Stepwise replacements in a nanobody directed at a T9SS type A sorting domain

The target is a T9SS type A sorting domain-containing protein from a Poribacteria bacterium, possibly one domain of it.

Target sequence: MICIRECYCMQIKLAKVKPGETVRRDFLMKPECCGQEEVDVFELLDNYPEPSNPETWIPYKLPEDAEVTIRIYSATGQLVRTLNPGRQTAGAYIDKNKAAYWDGRNDEGSKVASGVYFYTLQAGKYTATRKMTLLK

Starting nanobody, numbered sequentially rather than by an antibody scheme: EVQLVESGGGLVQPGGSLRLSCAASGGTFSSSIMGWFRQAPGKEREFVAAIFVKDGVPAYADSVKGRFTISADNSKNTAYLQMNSLKPEDTAVYYCAKSDLLNNYDWGQGTLVTVSS

A model of the two together, with the target as the first chain:
Amino acid sequence: MICIRECYCMQIKLAKVKPGETVRRDFLMKPECCGQEEVDVFELLDNYPEPSNPETWIPYKLPEDAEVTIRIYSATGQLVRTLNPGRQTAGAYIDKNKAAYWDGRNDEGSKVASGVYFYTLQAGKYTATRKMTLLK
Amino acid sequence: EVQLVESGGGLVQPGGSLRLSCAASGGTFSSSIMGWFRQAPGKEREFVAAIFVKDGVPAYADSVKGRFTISADNSKNTAYLQMNSLKPEDTAVYYCAKSDLLNNYDWGQGTLVTVSS
Repeated sequence: MICIRECYCMQIKLAKVKPGETVRRDFLMKPECCGQEEVDVFELLDNYPEPSNPETWIPYKLPEDAEVTIRIYSATGQLVRTLNPGRQTAGAYIDKNKAAYWDGRNDEGSKVASGVYFYTLQAGKYTATRKMTLLK
Repeated sequence: EVQLVESGGGLVQPGGSLRLSCAASGGTFSSSIMGWFRQAPGKEREFVAAIFVKDGVPAYADSVKGRFTISADNSKNTAYLQMNSLKPEDTAVYYCAKSDLLNNYDWGQGTLVTVSS
């Protein structure tokens, strides 16, 4: 199986092996990338559950490796929480073991009020924003 | 200094429509959250709608979903609230709010909306 995506799952040897000029190219294999869903576009998805009560997961898709930061703002624009998944490889972060997690608490560890929130994901040059509702 | 000027309030019959405007000056409009809140007599100020201006993502209180639409025009530094299917319980002073995402908040002086036959 050949994978030519940013995650470097598998490479084809490009060298010509017949008589004449021979050029060999060695490839770095990253087998973990070949087991992941391939993605071509950046996408921030709806959190689940929605409404959150109070915890929720924030799924996203990365077309290339990036440093990921998620900021959560209240309806009045107060920065409530910063989530730092850190350096992430290209792929889909959909399931609970991969998606970003928010427990409904601010950066100080206190439960935030029920209401409407915005979450913004930044991944290198990519950015997107969605809304969520928090219940208690 | 951020200044917010609301307009578009008035008297309207139930089922009618109004469009509120909030012109912002000062600060950066494109990297803000613009919002509408309302306060009826004897009640606390309540959230109506907000928009994350950069990405155009709106959010609404349950009581106005499907009837109200918030939007923003970066070229005019103005947020709008289109209010359709108005009900007497929508009667309130409507306040515009702007957040610069750095925990600085500004409020307008309010515009009165009265829904009455």

All structures and statements about binding here come from computation, not from experiment.

Step 1 makes the replacement F52Y in CDR2 and is predicted to diminish binding greatly. The nanobody's F52 lies against target Y73, F118 and T129, whereas the tyrosine variant cannot be placed reliably on the target. The only addition is a hydroxyl, which suggests that this largely aromatic site lacks either room or a partner for it. The starting design remains the incumbent, the best design so far.

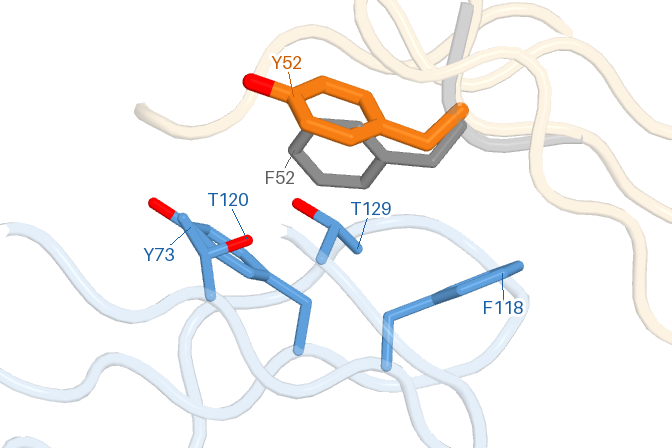
F52Y overlaid on the earlier pose near target Y73, F118, T120 and T129, with the old side chain gray, the new one orange and target residues blue. Only one of the repeated predictions is pictured each time, with dashes for its possible hydrogen bonds; some don't hold up in repeat predictions, and the text doesn't count them.

Step 2, K54Q in CDR2, is predicted to be essentially neutral. Lysine and glutamine alike only graze target T127, so the positive charge seems to matter little at this peripheral position. The incumbent keeps K54.

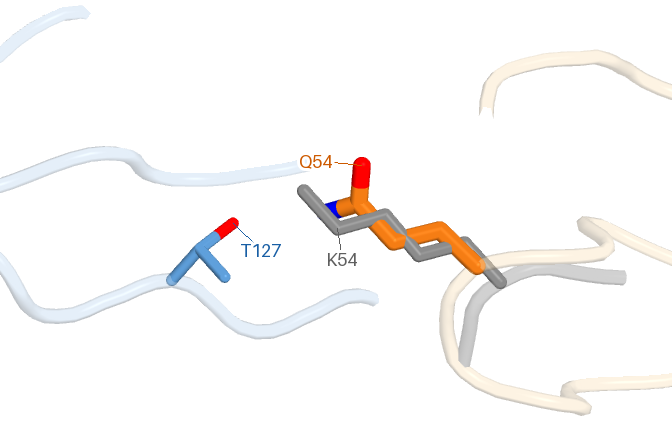
K54Q beside target T127.

With N103G in CDR3, step 3, the modelled interaction gets stronger. N103 forms a hydrogen bond to the backbone of target L79, while glycine makes no persistent contact, so the contacts do not explain the gain. Glycine may allow the loop a more favorable backbone conformation. This variant becomes the incumbent.

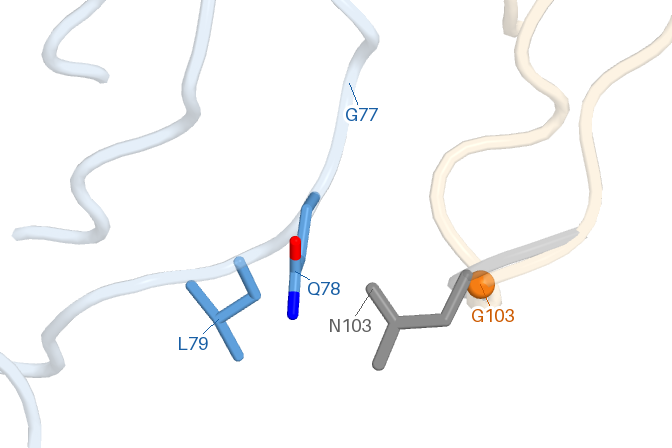
N103G with target G77, Q78 and L79.

Step 4 introduces V57P in CDR2 and is predicted to be strongly deleterious. V57 rests on target F118, T129 and R130; with proline, no dependable binding mode emerges. Proline restricts the backbone and removes its amide hydrogen, which may distort the segment facing these target strands. V57 stays.

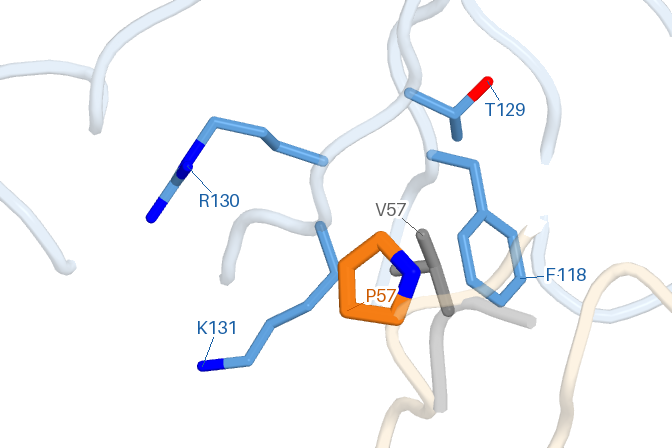
V57P overlaid on the earlier pose, with target F118, T129, R130 and K131.

Step 5 combines D55E and P58A in CDR2, and the modelled interaction gets much weaker. D55 both touches and hydrogen-bonds to target T129. The longer glutamate contacts target A128 and T129 but lacks that bond. P58 skims target F118 and K131, and alanine skims only K131. The lost bond or a looser backbone without proline could be responsible, but the two effects cannot be separated. Neither replacement is kept.

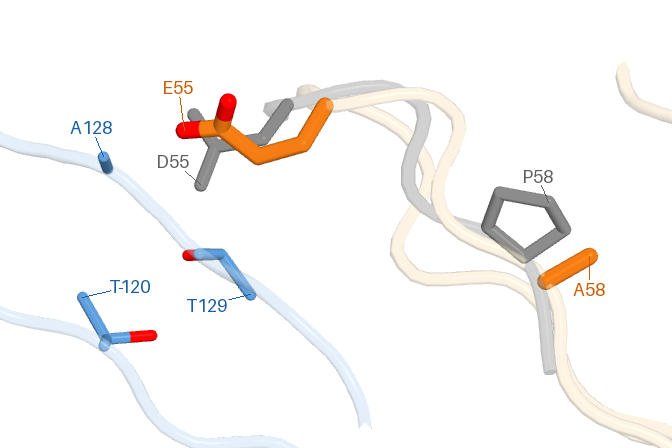
D55E and P58A, with target T120, A128 and T129.

In step 6, S31T in CDR1 together with D55F in CDR2 is predicted to boost binding. Position 31 has no lasting target contact as either serine or threonine. F55 gives up the aspartate's hydrogen bond to target T129 and spreads across target T120, T127, A128 and T129. The methyl groups of these strand residues plausibly suit a flat nonpolar ring, although the gain belongs to the pair and neither replacement is tested alone. Both enter the incumbent.

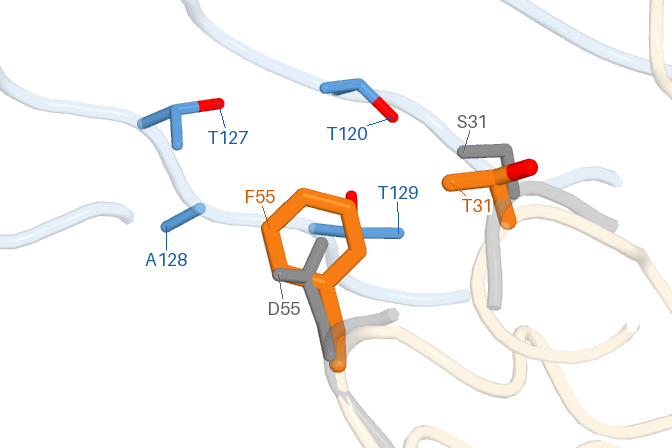
D55F and S31T, with target T120, T127, A128 and T129.

Step 7 pairs F55Q in CDR2 with Y105T in CDR3 and is predicted to diminish binding sharply. In the incumbent, F55 covers the target's threonine-rich patch and Y105 leans on target T76. The variant has no trustworthy bound arrangement. Removing aromatic rings from separate parts of the interface probably costs packing, but the share of each is unknown. The incumbent is unchanged.

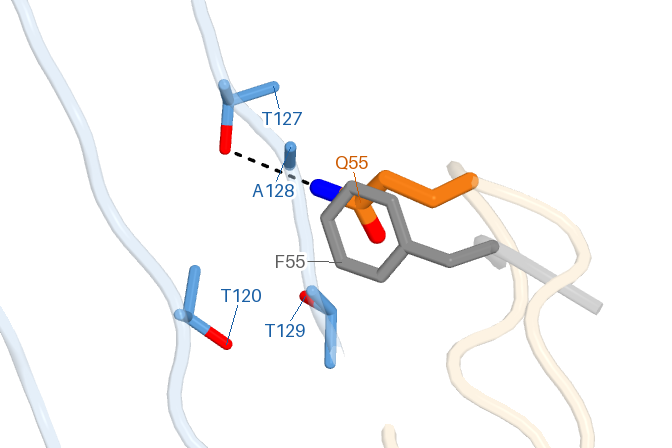
F55Q with target T120, T127, A128 and T129.

L101G in CDR3, step 8, makes the modelled interaction far weaker. Leucine sits against target Y73 and G77, whereas glycine merely brushes these residues and target L79. The nanobody's I33 picks up a contact with target Y73, apparently without making up for the loss. A nonpolar side chain seems to be needed beside this tyrosine, and L101 is retained.

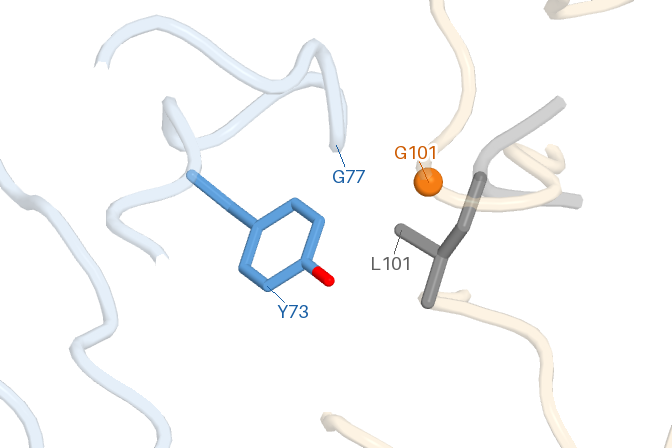
L101G with target Y73 and G77.

Step 9, P58W in CDR2, is predicted to be deleterious. Tryptophan, like proline, makes only glancing contact with target F118 and K131, so its bulk adds little interface. Meanwhile the nanobody's V57 loses contact with target K131, and its A59 with target F118. Proline may therefore serve mainly to position its neighbors, and it stays in the incumbent.

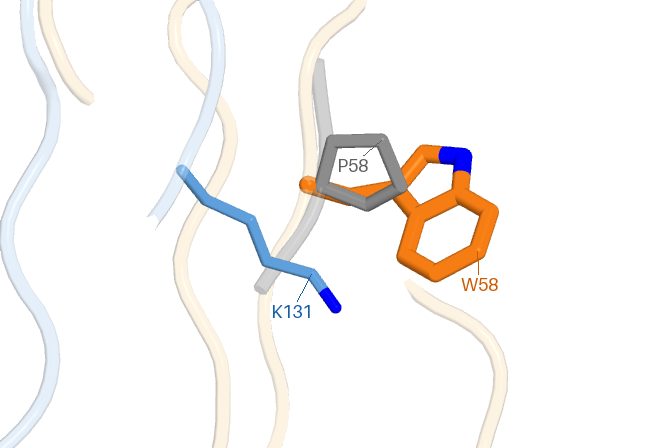
P58W beside target K131.

Step 10 makes the replacement Y105P in CDR3, and the modelled interaction gets much stronger. The incumbent's tyrosine contacts target T76, while proline fits against both T76 and Q78. A compact ring may suit this target loop and also stiffen CDR3 in a useful shape. Because the starting design's tyrosine also reaches Q78, that contact alone is unlikely to explain the gain. P105 is carried forward.

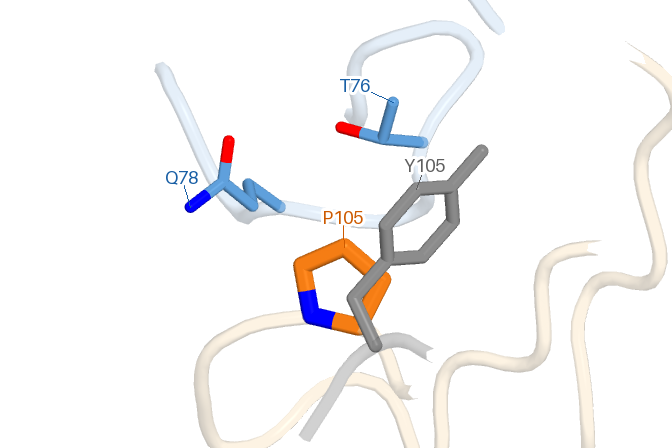
Y105P with target T76 and Q78.

In step 11, F55W in CDR2 is predicted to be highly deleterious. Tryptophan keeps the contacts with target T127, A128 and T129 and adds a hydrogen bond to T129, but it loses the phenylalanine's contact with target T120. The larger ring probably sits differently on the patch, and the new bond does not appear to compensate. The incumbent keeps F55.

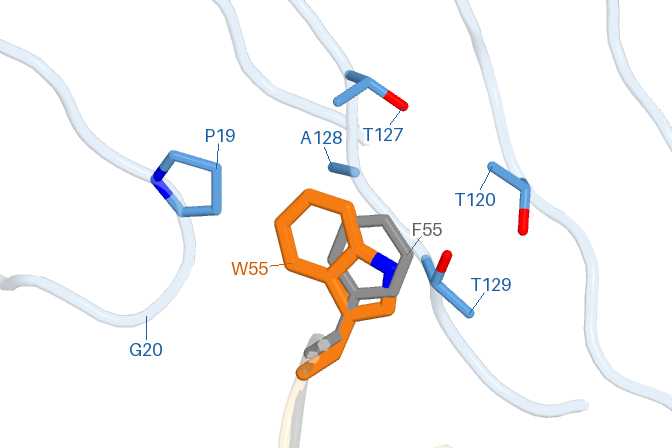
F55W with target P19, G20, T120, T127, A128 and T129.

Step 12 combines I51L in CDR2 with L101F in CDR3 and is predicted to diminish binding. Position 51 has only marginal contact with target F118 before and after, and F101 meets target Y73 and G77 just as leucine does. The contacts thus offer no explanation, and either replacement could be responsible. Neither is adopted.

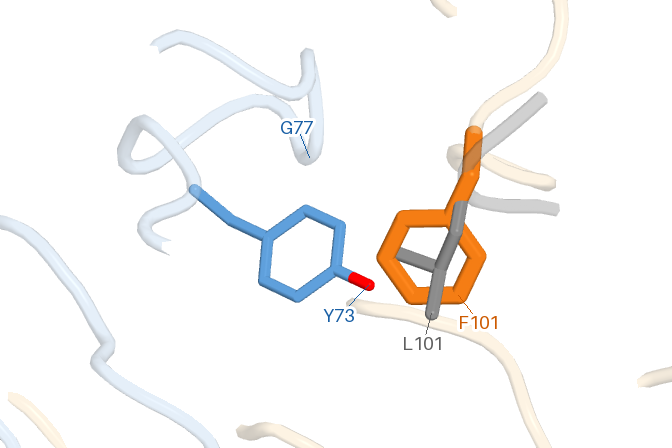
L101F with target Y73 and G77.

With F52D in CDR2 and L101I in CDR3, step 13, the modelled interaction weakens greatly. F52 and L101 both bear on target Y73, the former also on F118 and T129 and the latter on G77. The variant yields no reliable complex. Placing a carboxylate among aromatic rings is the likelier cause, given the sensitivity of position 52 in step 1, but isoleucine is not assessed separately. The incumbent stands.

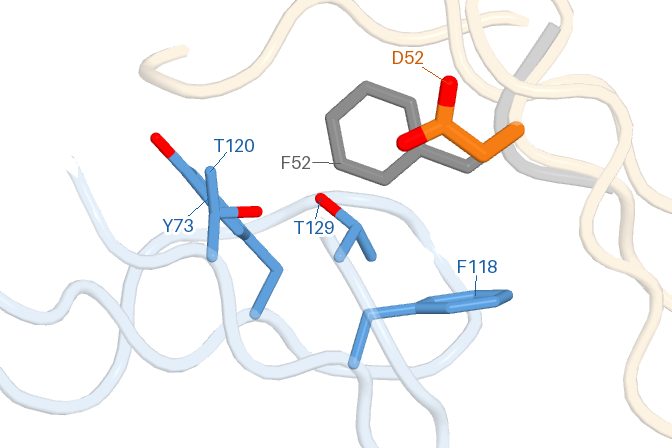
F52D overlaid on the earlier pose, with target Y73, F118, T120 and T129.

Step 14, F52K in CDR2, is predicted to diminish binding severely. The ring that meets target Y73, F118 and T129 gives way to a flexible, charged chain, and the nanobody again cannot be positioned with confidence. Together with the tyrosine and aspartate variants, this suggests a site that favors a wholly nonpolar ring. F52 remains.

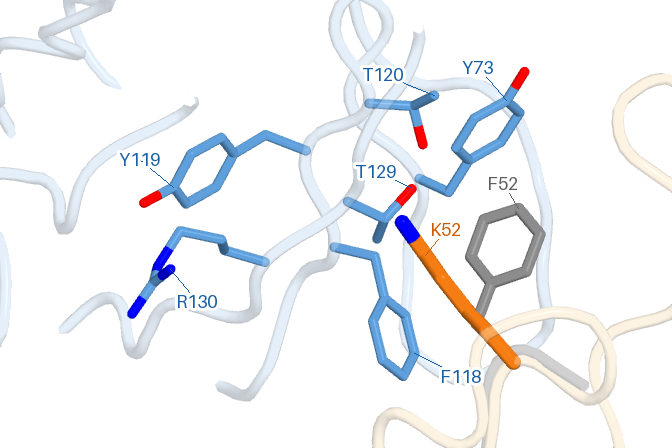
F52K overlaid on the earlier pose, with target Y73, F118, Y119, T120, T129 and R130.

F55L in CDR2, step 15, is predicted to be strongly deleterious. Phenylalanine spans target T120, T127, A128 and T129, but the leucine variant has no well-defined binding mode. Hydrophobicity alone cannot account for this position, since aspartate supports a modelled complex in earlier designs and tryptophan fares poorly. A specific fit seems to matter, whether through the phenyl ring or the aspartate's short hydrogen-bonding side chain. F55 is retained.

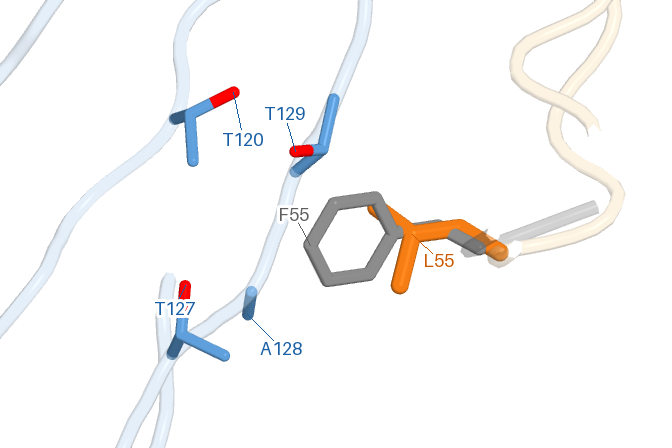
F55L overlaid on the earlier pose, with target T120, T127, A128 and T129.

Step 16 joins A59G in CDR2 to S99V in CDR3, and the modelled interaction gets far weaker. A59 nestles against target V116, F118 and K131, while S99 touches target G77 and hydrogen-bonds to its backbone. No credible placement is found for the variant. Glycine removes a packing methyl and valine removes the serine hydroxyl, so either loss, or both, may be responsible. Both replacements are discarded.

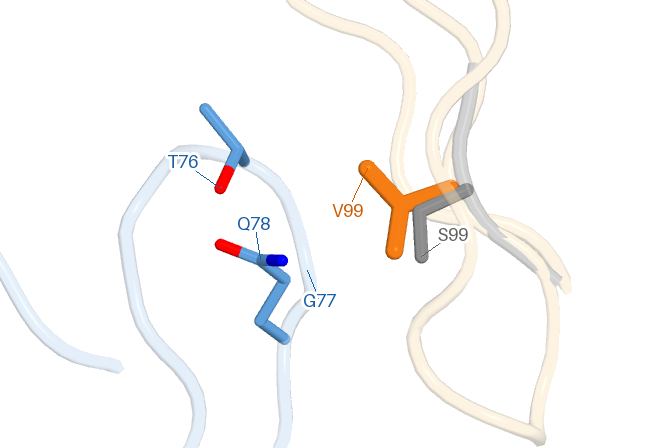
S99V overlaid on the earlier pose, with target T76, G77 and Q78.

The best design overall is the incumbent from step 10, which carries S31T, D55F, N103G and Y105P. Its interface is modelled with confidence, and it is predicted to bind much more strongly than the starting nanobody.

Final sequence: EVQLVESGGGLVQPGGSLRLSCAASGGTFSTSIMGWFRQAPGKEREFVAAIFVKFGVPAYADSVKGRFTISADNSKNTAYLQMNSLKPEDTAVYYCAKSDLLGNPDWGQGTLVTVSS

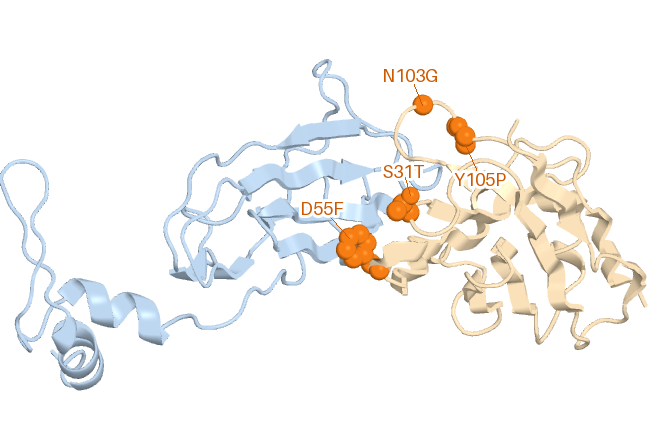
The final complex, with the target pale blue, the nanobody pale orange and side chains that differ from the start as orange spheres.

The predictions favor a binder that covers the target's strand surface around Y73, F118 and T129 with closely fitted nonpolar side chains. In the nanobody, this means phenylalanine at 52, phenylalanine at 55 over the adjoining threonines, valine at 57 and leucine at 101. Proline at 58 appears to support this arrangement, and A59 lies in it, although alanine's contribution is not isolated. Nanobody I33 and A50 also contact target F118, and F47 meets target A75 and V116, but these positions are not varied.

At the target loop from A75 to Q78, the predictions favor a compact CDR3 with proline at 105 and glycine at 103. The best design also has S99 hydrogen-bonded to the backbone of target G77, N104 hydrogen-bonded to target Q78, and framework F37 and W107 against target T76. Nanobody position 54 tolerates either lysine or glutamine.

The predictions disfavor a hydroxyl or charge at nanobody position 52, leucine or tryptophan at 55, proline at 57, tryptophan at 58 and removal of the side chain at 101. An individual hydrogen bond is a poor guide here, since two of the predicted gains give one up and the tryptophan that adds one is predicted to weaken binding.